Designing an antibody Fv against a cyanobacterial ferredoxin

How can an antibody grip a surface where charged and oily groups lie side by side? The site on this cyanobacterial ferredoxin mixes arginines and acids with small hydrocarbon patches and exposed backbone, spread across helices and loops. Covering hydrocarbon is generally favorable, but covering a charge costs energy unless a partner replaces the water it loses.

The target sequence is: MSGISHHLLLCATASKAKCCDPTVGAASWDRLKQLVKQLGLEDPGRAAGIVLRSKADCLRICERGPVLLIWPDGCWYGEVTPERLEPILRQHVIAGEPIEEWLIQRTPMRCNQATAN

The starting Fv is: VH: EVQLQESGPSLVKPSQTLSLTCSVTGDSSSNQRYSWIRKFPGNKLEYMGYIKSSTNIYYHPSLKSRISITRDTSKNQHYLQLSSVTTEDTATYYCANENQGYWGEGTLVTVSA VL: DIVLTQSPATLSVTPGDSVSLSCRASQSANEEVHWYQQKSHESPRLLIKYASFRSSGIPSRFSGSGSGTDFTLSINSVETEDFGMYFCQQVRYLPLTFGGGTKLEIK

Predicted starting complex, target first:
């Protein structure tokens, strides 16, 4: 039981999807759900930790949607259509190597080094 | 560029405690997982455990009663202590951040009377 | 624990040959297997992570494939610098475990 490795936040809720067409956001959310199951990322026994996912009404990035935030890395991806999700999960979430060309912003955690004993 | 270097005694007597230090340079994140792995004579590798934070530490069950992995984030150092050693603990000891592919050079520790 | 069985134990080849090294897991590791090269007196060098992702700086002649219980490291056109030990590691479940290794040696 290794805790949480990543929390994925996708701007995909139809009622407030200002960043993109709501049907694209919904498709991306459905693909994300499928992929995290297929890749075993929600397995409680996963040594790297489990991956959480949340659907967000608005992440305040109002263009280049669908927008995906990967926490705690602080990596924001734009134009996250269903086709982009598998590469992002495999290369970034699993292999630890962000796809730089699809990033629109970085907001890394600023408090991490204050967690000393 | 991240570099890892193990240090400590190369010879330890049975029943004593083996103590090793892993010094890390170039790493700016305390949220990285640092592991200790050892390679026995005959090329068998054993994962000993890791530390990711003060509340996220793992020990191999076979070592749990005698292993301690700790860190000093101000010095960017990680420590391995293995108590009550026997000749079967003779191995090359590595520290690693295997998710990023960084391994130290390894240090041979011989347990001999 | 997930036991990894590597085969063959030794593989003798001539530079220029293409080879495949096998790693079999006692239970599914999904795609969470790494491959390492280790030459004499050196630390392990990460070649392939998560079954198929080539690590930074690794030549394209190295590739990995497989999922579940069967994993393969392939080397196209072996070069003289490639001789040494190769280990697989499963990283799905704790304790993380390594295979027994395959020695790639010159014929």
């Amino acid at each position: 039981m290794s805790g949480i490795s990543h929390h994925l936040l996708l701007c995909a809720t139809a009622s407030k999807a200002k960043c993109c067409d709501p049907t694209v956001g919904a498709a991306s959310w459905d693909r994300l759900k499928q992929l995290v199951k297929q890749l075993g990322l929600e397995d409680p026994g996963r040594a790297a930790g489990i991956v959480l996912r949340s659907k967000a009404d608005c992440l305040r990035i109002c263009e280049r949607g669908p927008v995906l935030l990967i926490w705690p890395d602080g990596c924001w991806y734009g134009e996250v259509t269903p086709e982009r999700l598998e590469p992002i999960l495999r290369q970034h979430v699993i292999a630890g190597e962000p796809i730089e060309e699809w990033l629109i912003q970085r907001t890394p955690m600023r408090c991490n080094q204050a967690t000393a004993n | 560029e991240v570099q890892l270097q193990e240090s400590g005694p190369s010879l330890v007597k049975p029943s004593q405690t083996l103590s090793l230090t892993c010094s890390v340079t170039g790493d700016s994140s305390s949220n990285q997982r640092y592991s200790w792995i050892r390679k026995f004579p005959g090329n068998k590798l054993e994962y000993m455990g890791y530390i990711k934070s003060s509340t996220n530490i793992y020990y191999h069950p076979s070592l749990k009663s005698r292993i301690s992995i700790t860190r000093d984030t101000s010095k960017n150092q990680h420590y391995l202590q293995l108590s009550s050693v026997t000749t079967e603990d003779t191995a090359t000891y590595y520290c690693a951040n295997e998710n990023q592919g960084y391994w130290g050079e390894g240090t041979l520790v011989t347990v001999s009377a | 624990d997930i036991v990894l069985t590597q085969s063959p134990a030794t593989l003798s080849v001539t530079p220029g040959d293409s080879v495949s090294l096998s790693c079999r897991a006692s239970q599914s590791a999904n795609e969470e297997v790494h491959w390492y090269q280790q030459k004499s007196h050196e630390s392990p060098r990460l070649l392939i992570k998560y079954a198929s992702f080539r690590s930074s700086g690794i030549p394209s002649r190295f590739s990995g494939s497989g999922s579940g219980t069967d994993f393969t490291l392939s080397i196209n056109s072996v070069e003289t610098e490639d001789f040494g030990m190769y280990f697989c590691q499963q990283v799905r479940y704790l304790p993380l475990t390594f295979g027994g290794g395959t020695k790639l040696e010159i014929k």

Every structure and outcome here comes from a prediction model, and no binding was measured. H: and L: mark the antibody's heavy and light chains, target residues have no prefix, and numbering runs sequentially along each chain. Each step is compared with the current lead, initially the starting Fv.

What happens with H:Asn99Phe in CDR-H3 and L:Asn30Asp in CDR-L1? The pair is inferior by the score. H:Phe99 reaches Ala48, where the asparagine had no lasting contact, but L:Asp30 gives up a faint touch on Leu39 and Gly40. The antibody also repositions, and L:Tyr93 stops resting against Asp43. A charge may suit the Leu39 patch poorly, though either substitution could be responsible.

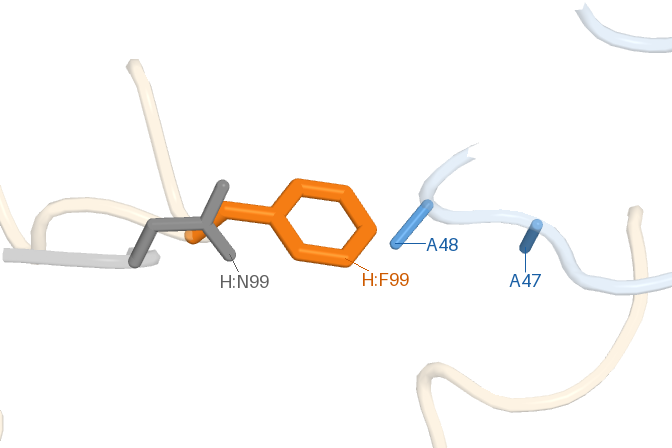
H:Asn99Phe is shown near Ala47 and Ala48, with the old side chain gray, the new one orange and target residues blue, as in all close-ups. Dashes in these pictures mark polar contacts in a single prediction; only those that persist from model to model count as bonds in the text.

How does L:Arg92Phe in CDR-L3 fare? It is about level with the lead, which stays. The salt bridge to Asp43 gives way to ring contacts with Gly40 and Arg46, while the backbone hydrogen bond to Ala47 survives. As the antibody resettles, L:Asn30 engages Leu39 and L:Lys49 loses its hydrogen bond to Ala95, so gains and losses may cancel.

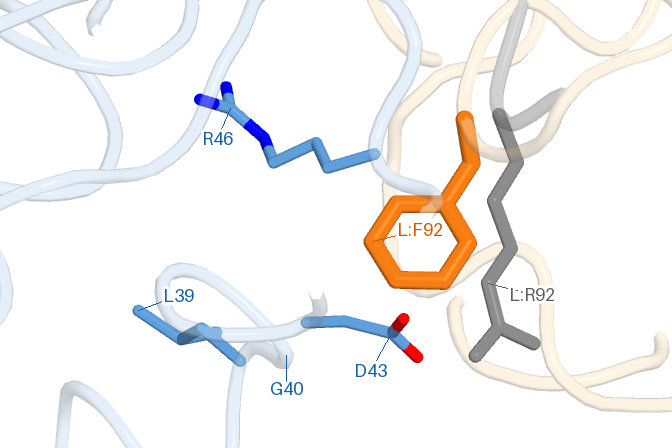
L:Arg92Phe is shown with Leu39, Gly40, Asp43 and Arg46.

What about L:Tyr50Phe in CDR-L2 together with L:Tyr93Thr in CDR-L3? The score is essentially unchanged, and neither is kept. L:Phe50 covers Ile94 and Ala95 as the tyrosine did. The shorter L:Thr93 loses the hydrogen bond to Asp43 and only grazes Gly45 and Ala47. In an altered orientation, L:Glu32 exchanges its Arg46 salt bridge for contact with Ile94, and L:Asn30 gains a hydrogen bond to Leu39, which may help compensate.

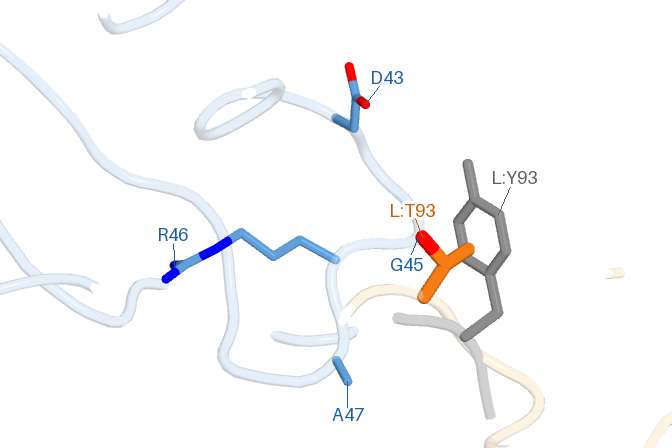
L:Tyr93Thr is shown with Asp43, Gly45, Arg46 and Ala47.

What does L:Val91Pro do in CDR-L3? The result is far inferior by the score. The valine only brushes Ala47, yet with proline the model cannot place the antibody reliably. Proline restricts the backbone and removes an amide hydrogen, so it may distort the loop carrying L:Arg92 and L:Tyr93.

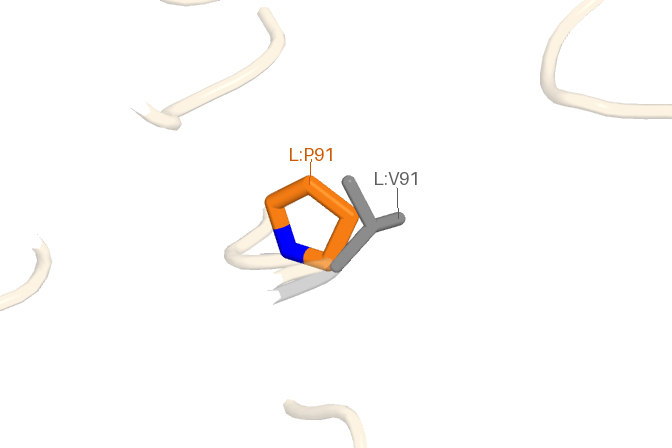
L:Val91Pro is shown with no target residue near enough to draw.

Does H:Ser29His in CDR-H1 make a difference? The score is much the same, and the lead stands. Neither side chain holds a consistent contact with the target, although the docking arrangement moves.

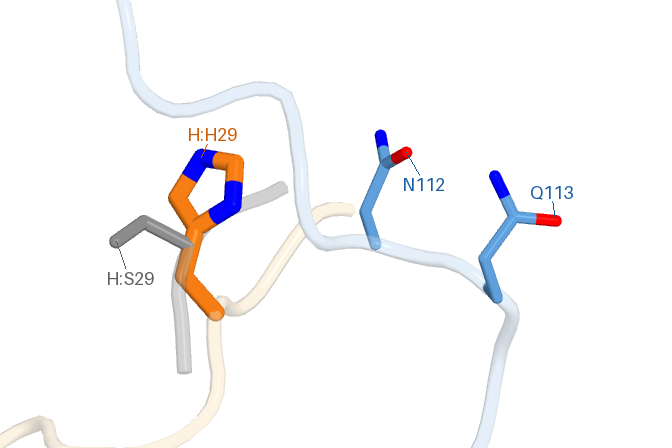
H:Ser29His is shown with Asn112 and Gln113.

What follows from L:Glu31Val in CDR-L1 plus L:Lys49Arg in the framework? This design is superior by the score and becomes the current lead. Position L:31 trades a salt bridge with Arg90 for hydrophobic contact with Ile94. L:Arg49 retains the lysine's salt bridge to Glu97 and hydrogen bond to the Ala95 backbone. Nearby, L:Asn30 now bonds to the Gln38 backbone and leans on Leu39, while L:Arg92 bonds to the Gly40 backbone. A closer overall fit is plausible, but the credit cannot be divided between the substitutions.

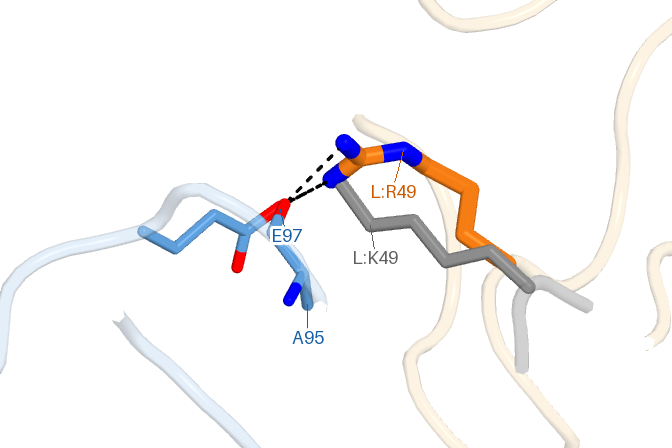
L:Lys49Arg is shown with Ala95 and Glu97.

Where does L:Arg92His leave the design? It roughly ties the lead and is not adopted. Arginine bridges to Asp43 and bonds to the Leu39 and Gly40 backbone, but sits near the equally positive Arg46. Histidine keeps the Ala47 backbone link, hydrogen-bonds to Asp43 and lies against Arg46. Relief from repulsion may balance the lost bonds.

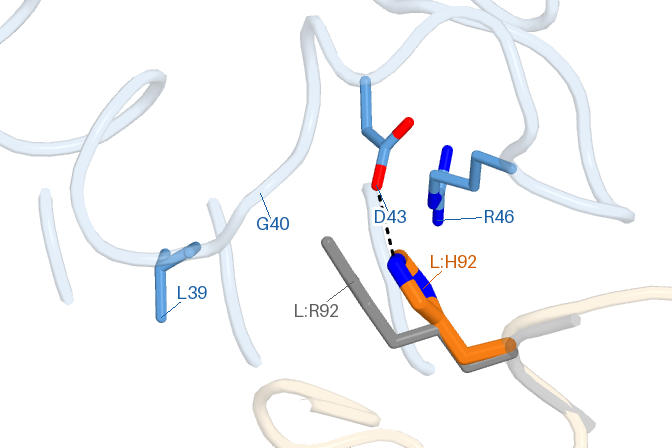
L:Arg92His is shown with Leu39, Gly40, Asp43 and Arg46.

And L:Tyr50Arg in CDR-L2? By the score it is inferior. Arginine still covers Ile94 and Ala95 and adds a hydrogen bond to the Ile94 backbone, but it brings positive charge close to Arg46. Hydrogen bonds elsewhere rearrange, with those to Gln38 and Gly40 lost. Repulsion and the missing aromatic ring could both contribute.

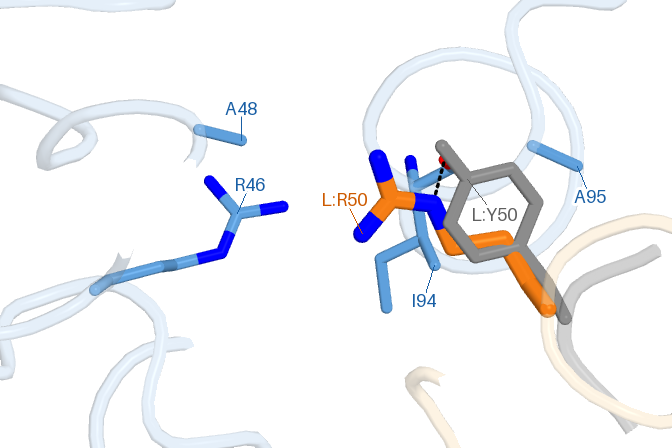
L:Tyr50Arg is shown with Arg46, Ala48, Ile94 and Ala95.

How does the design respond to L:Tyr93Phe? It is inferior to the lead by the score. The ring stays against Asp43 and Gly45 and also meets Arg46, but cannot hydrogen-bond to Asp43, and L:Arg92 lets go of Gly40. Covering an acid without offering it a partner may be the cost. That would fit the earlier tie with threonine, which lost the bond but did not cover Asp43, although that design had a second substitution.

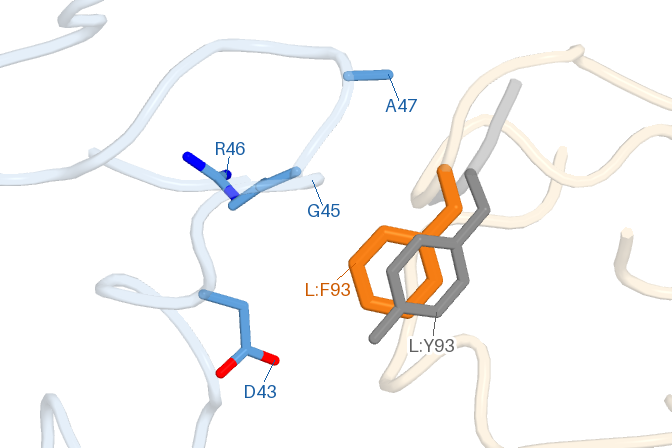
L:Tyr93Phe is shown with Asp43, Gly45, Arg46 and Ala47.

What comes of L:Glu32Asn in CDR-L1? The variant is far inferior by the score. Glutamate forms a salt bridge with Arg46, whereas the shorter, neutral asparagine yields no dependable model of the complex. Charge, reach or both probably matter, though the earlier Tyr50Phe and Tyr93Thr light-chain pair shows that the bridge can lapse without penalty while glutamate remains.

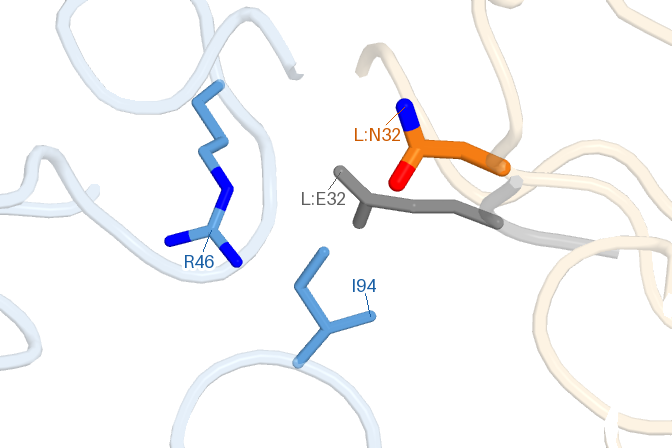
L:Glu32Asn is shown with Arg46 and Ile94.

What if L:Leu94Phe and L:Leu96Thr enter CDR-L3 together? The score hardly moves, and the lead is retained. L:Phe94 rests on Ala47 as leucine did, and L:Thr96 loses only a marginal contact with the same residue. A lone methyl group probably offers a larger side chain little more to cover.

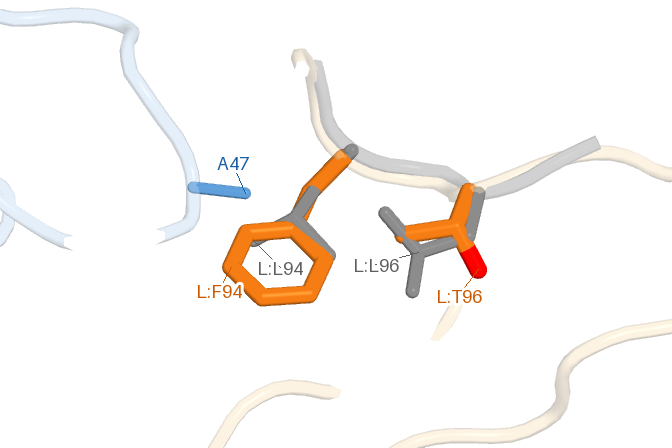
L:Leu94Phe and L:Leu96Thr are shown with Ala47.

How does L:Asn30Met in CDR-L1 compare? It is superior by the score and takes over as the current lead. The hydrogen bond to the Gln38 backbone disappears, while contact with Leu39 remains. A flexible, nonpolar methionine probably suits leucine better than an amide does, and an exposed hydrogen bond, competing with water, may be worth little.

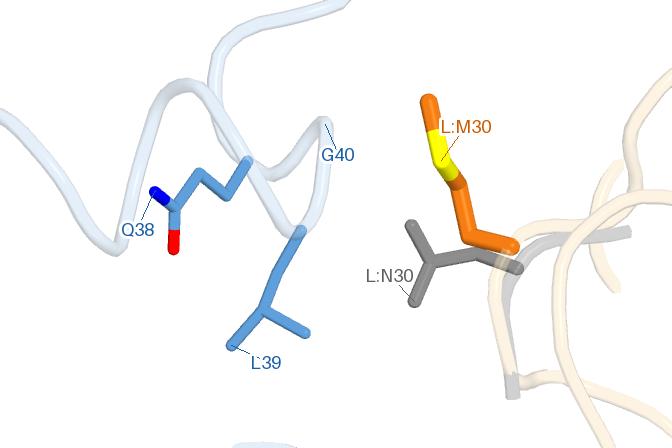
L:Asn30Met is shown with Gln38, Leu39 and Gly40.

What is the effect of L:Tyr50Leu? The score marks it as far inferior. Leucine touches Ile94 and Ala95 just as tyrosine does, and the one evident loss is that L:Glu32 no longer nestles against Arg46. These contacts hardly explain so large a drop, but a flat ring may fill the space in a way a branched chain cannot.

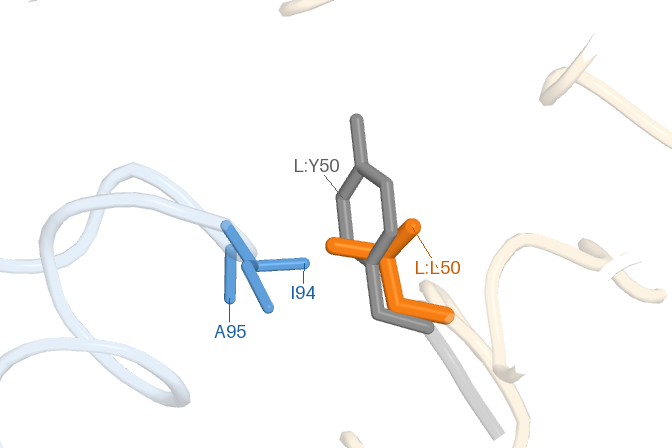
L:Tyr50Leu is shown with Ile94 and Ala95.

What about L:Val91Tyr in CDR-L3? This is far inferior by the score. Despite its bulk, tyrosine only skims Ala47 and Ala48, adding little to valine's light touch, and L:Glu32 loses its close fit against Arg46. Together with the proline result, this suggests that valine supports the shape of the binding loops.

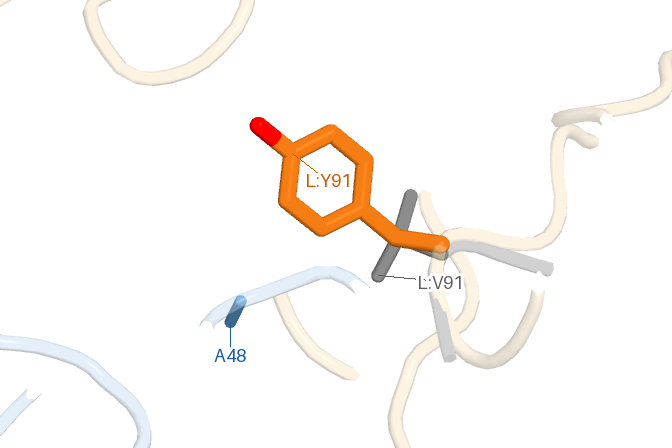
L:Val91Tyr is shown with Ala48.

How do L:Arg49Ala and L:Tyr50Ile perform together? The combination proves far inferior by the score. Alanine forfeits both the Glu97 salt bridge and the Ala95 hydrogen bond. Isoleucine keeps Ile94 but contacts Arg90 in place of Ala95, and L:Glu32 leans on Ile94 instead of Arg46. Since replacing the ring with leucine was very costly by itself, the share due to L:Ala49 is unknown.

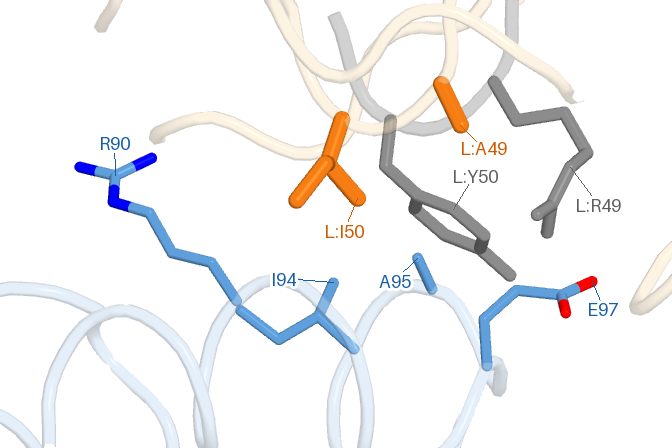
L:Tyr50Ile and L:Arg49Ala are shown with Arg90, Ile94, Ala95 and Glu97.

What does L:Arg92Phe do in the present background? Here it is superior by the score and becomes the current lead. The Asp43 salt bridge and Gly40 hydrogen bond go, but so does the like charge beside Arg46. The ring lies across Gly40, Asp43 and Arg46, the Ala47 backbone bond persists, and L:Glu32 gains contact with Ile94. The same substitution only tied in the starting Fv, so its value seems to depend on the changes since made at L:30, L:31 and L:49.

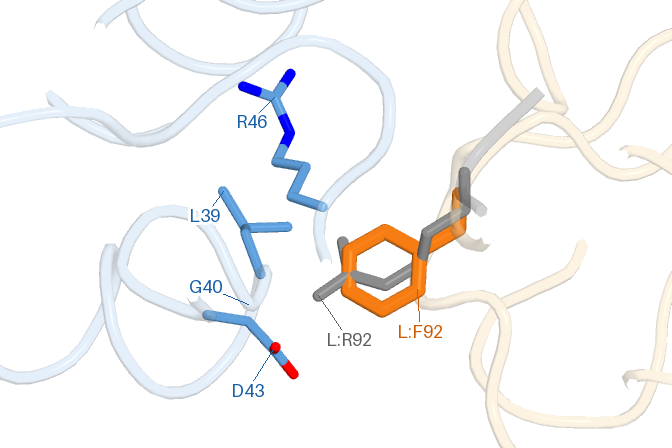
L:Arg92Phe is shown with Leu39, Gly40, Asp43 and Arg46.

What results from L:Met30Ala with L:Val31Glu in CDR-L1? The pair is inferior by the score, so the lead holds. Methionine lay against Leu39 and Gly40, whereas alanine scarcely reaches Leu39. L:Glu31 still touches Leu39, as valine did, and turns the Arg90 contact into a salt bridge, while L:Phe92 loses Asp43. The bridge apparently cannot repay the lost nonpolar cover, though neither substitution is isolated.

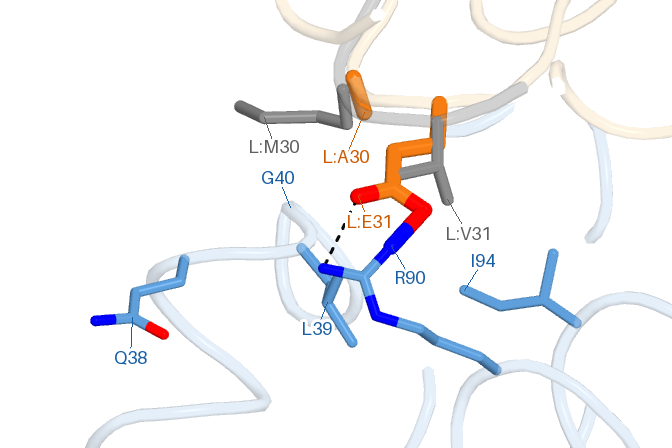
L:Val31Glu and L:Met30Ala are shown with Gln38, Leu39, Gly40, Arg90 and Ile94.

The best design overall carries L:Asn30Met, L:Glu31Val, L:Lys49Arg and L:Arg92Phe. It is far superior to the start by the score, and its interface is predicted with confidence.

Its sequence is: VH: EVQLQESGPSLVKPSQTLSLTCSVTGDSSSNQRYSWIRKFPGNKLEYMGYIKSSTNIYYHPSLKSRISITRDTSKNQHYLQLSSVTTEDTATYYCANENQGYWGEGTLVTVSA VL: DIVLTQSPATLSVTPGDSVSLSCRASQSAMVEVHWYQQKSHESPRLLIRYASFRSSGIPSRFSGSGSGTDFTLSINSVETEDFGMYFCQQVFYLPLTFGGGTKLEIK

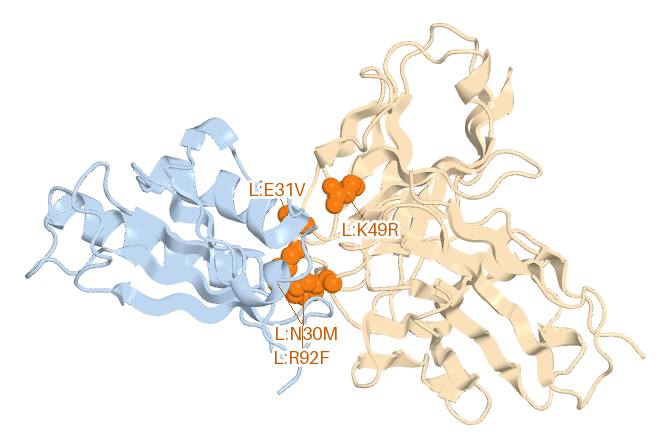
The final complex is shown with the target pale blue, the binder pale orange and side chains that differ from the start as orange spheres.

So what does this target want? The predictions favor an interface carried by the light chain. Nonpolar L:Met30 and L:Val31 cover Leu39, an aromatic ring at L:50 covers Ile94 and Ala95, and L:Phe92 lies against Arg46 while its backbone bonds to Ala47. Among polar contacts, they favor an acid at L:32 for Arg46, a positive side chain at L:49 for Glu97, and the hydroxyl of L:Tyr93 for Asp43. L:Ser52 and L:Phe53 against Arg90 and its helix, and L:Leu94 against Ala47, complete the modelled interface, though the first two were never varied.

The predictions argue against added positive charge near Arg46, branched aliphatic side chains at L:50, shortening and neutralizing L:Glu32, and proline or a bulky ring in place of L:Val91, however little that valine touches the target.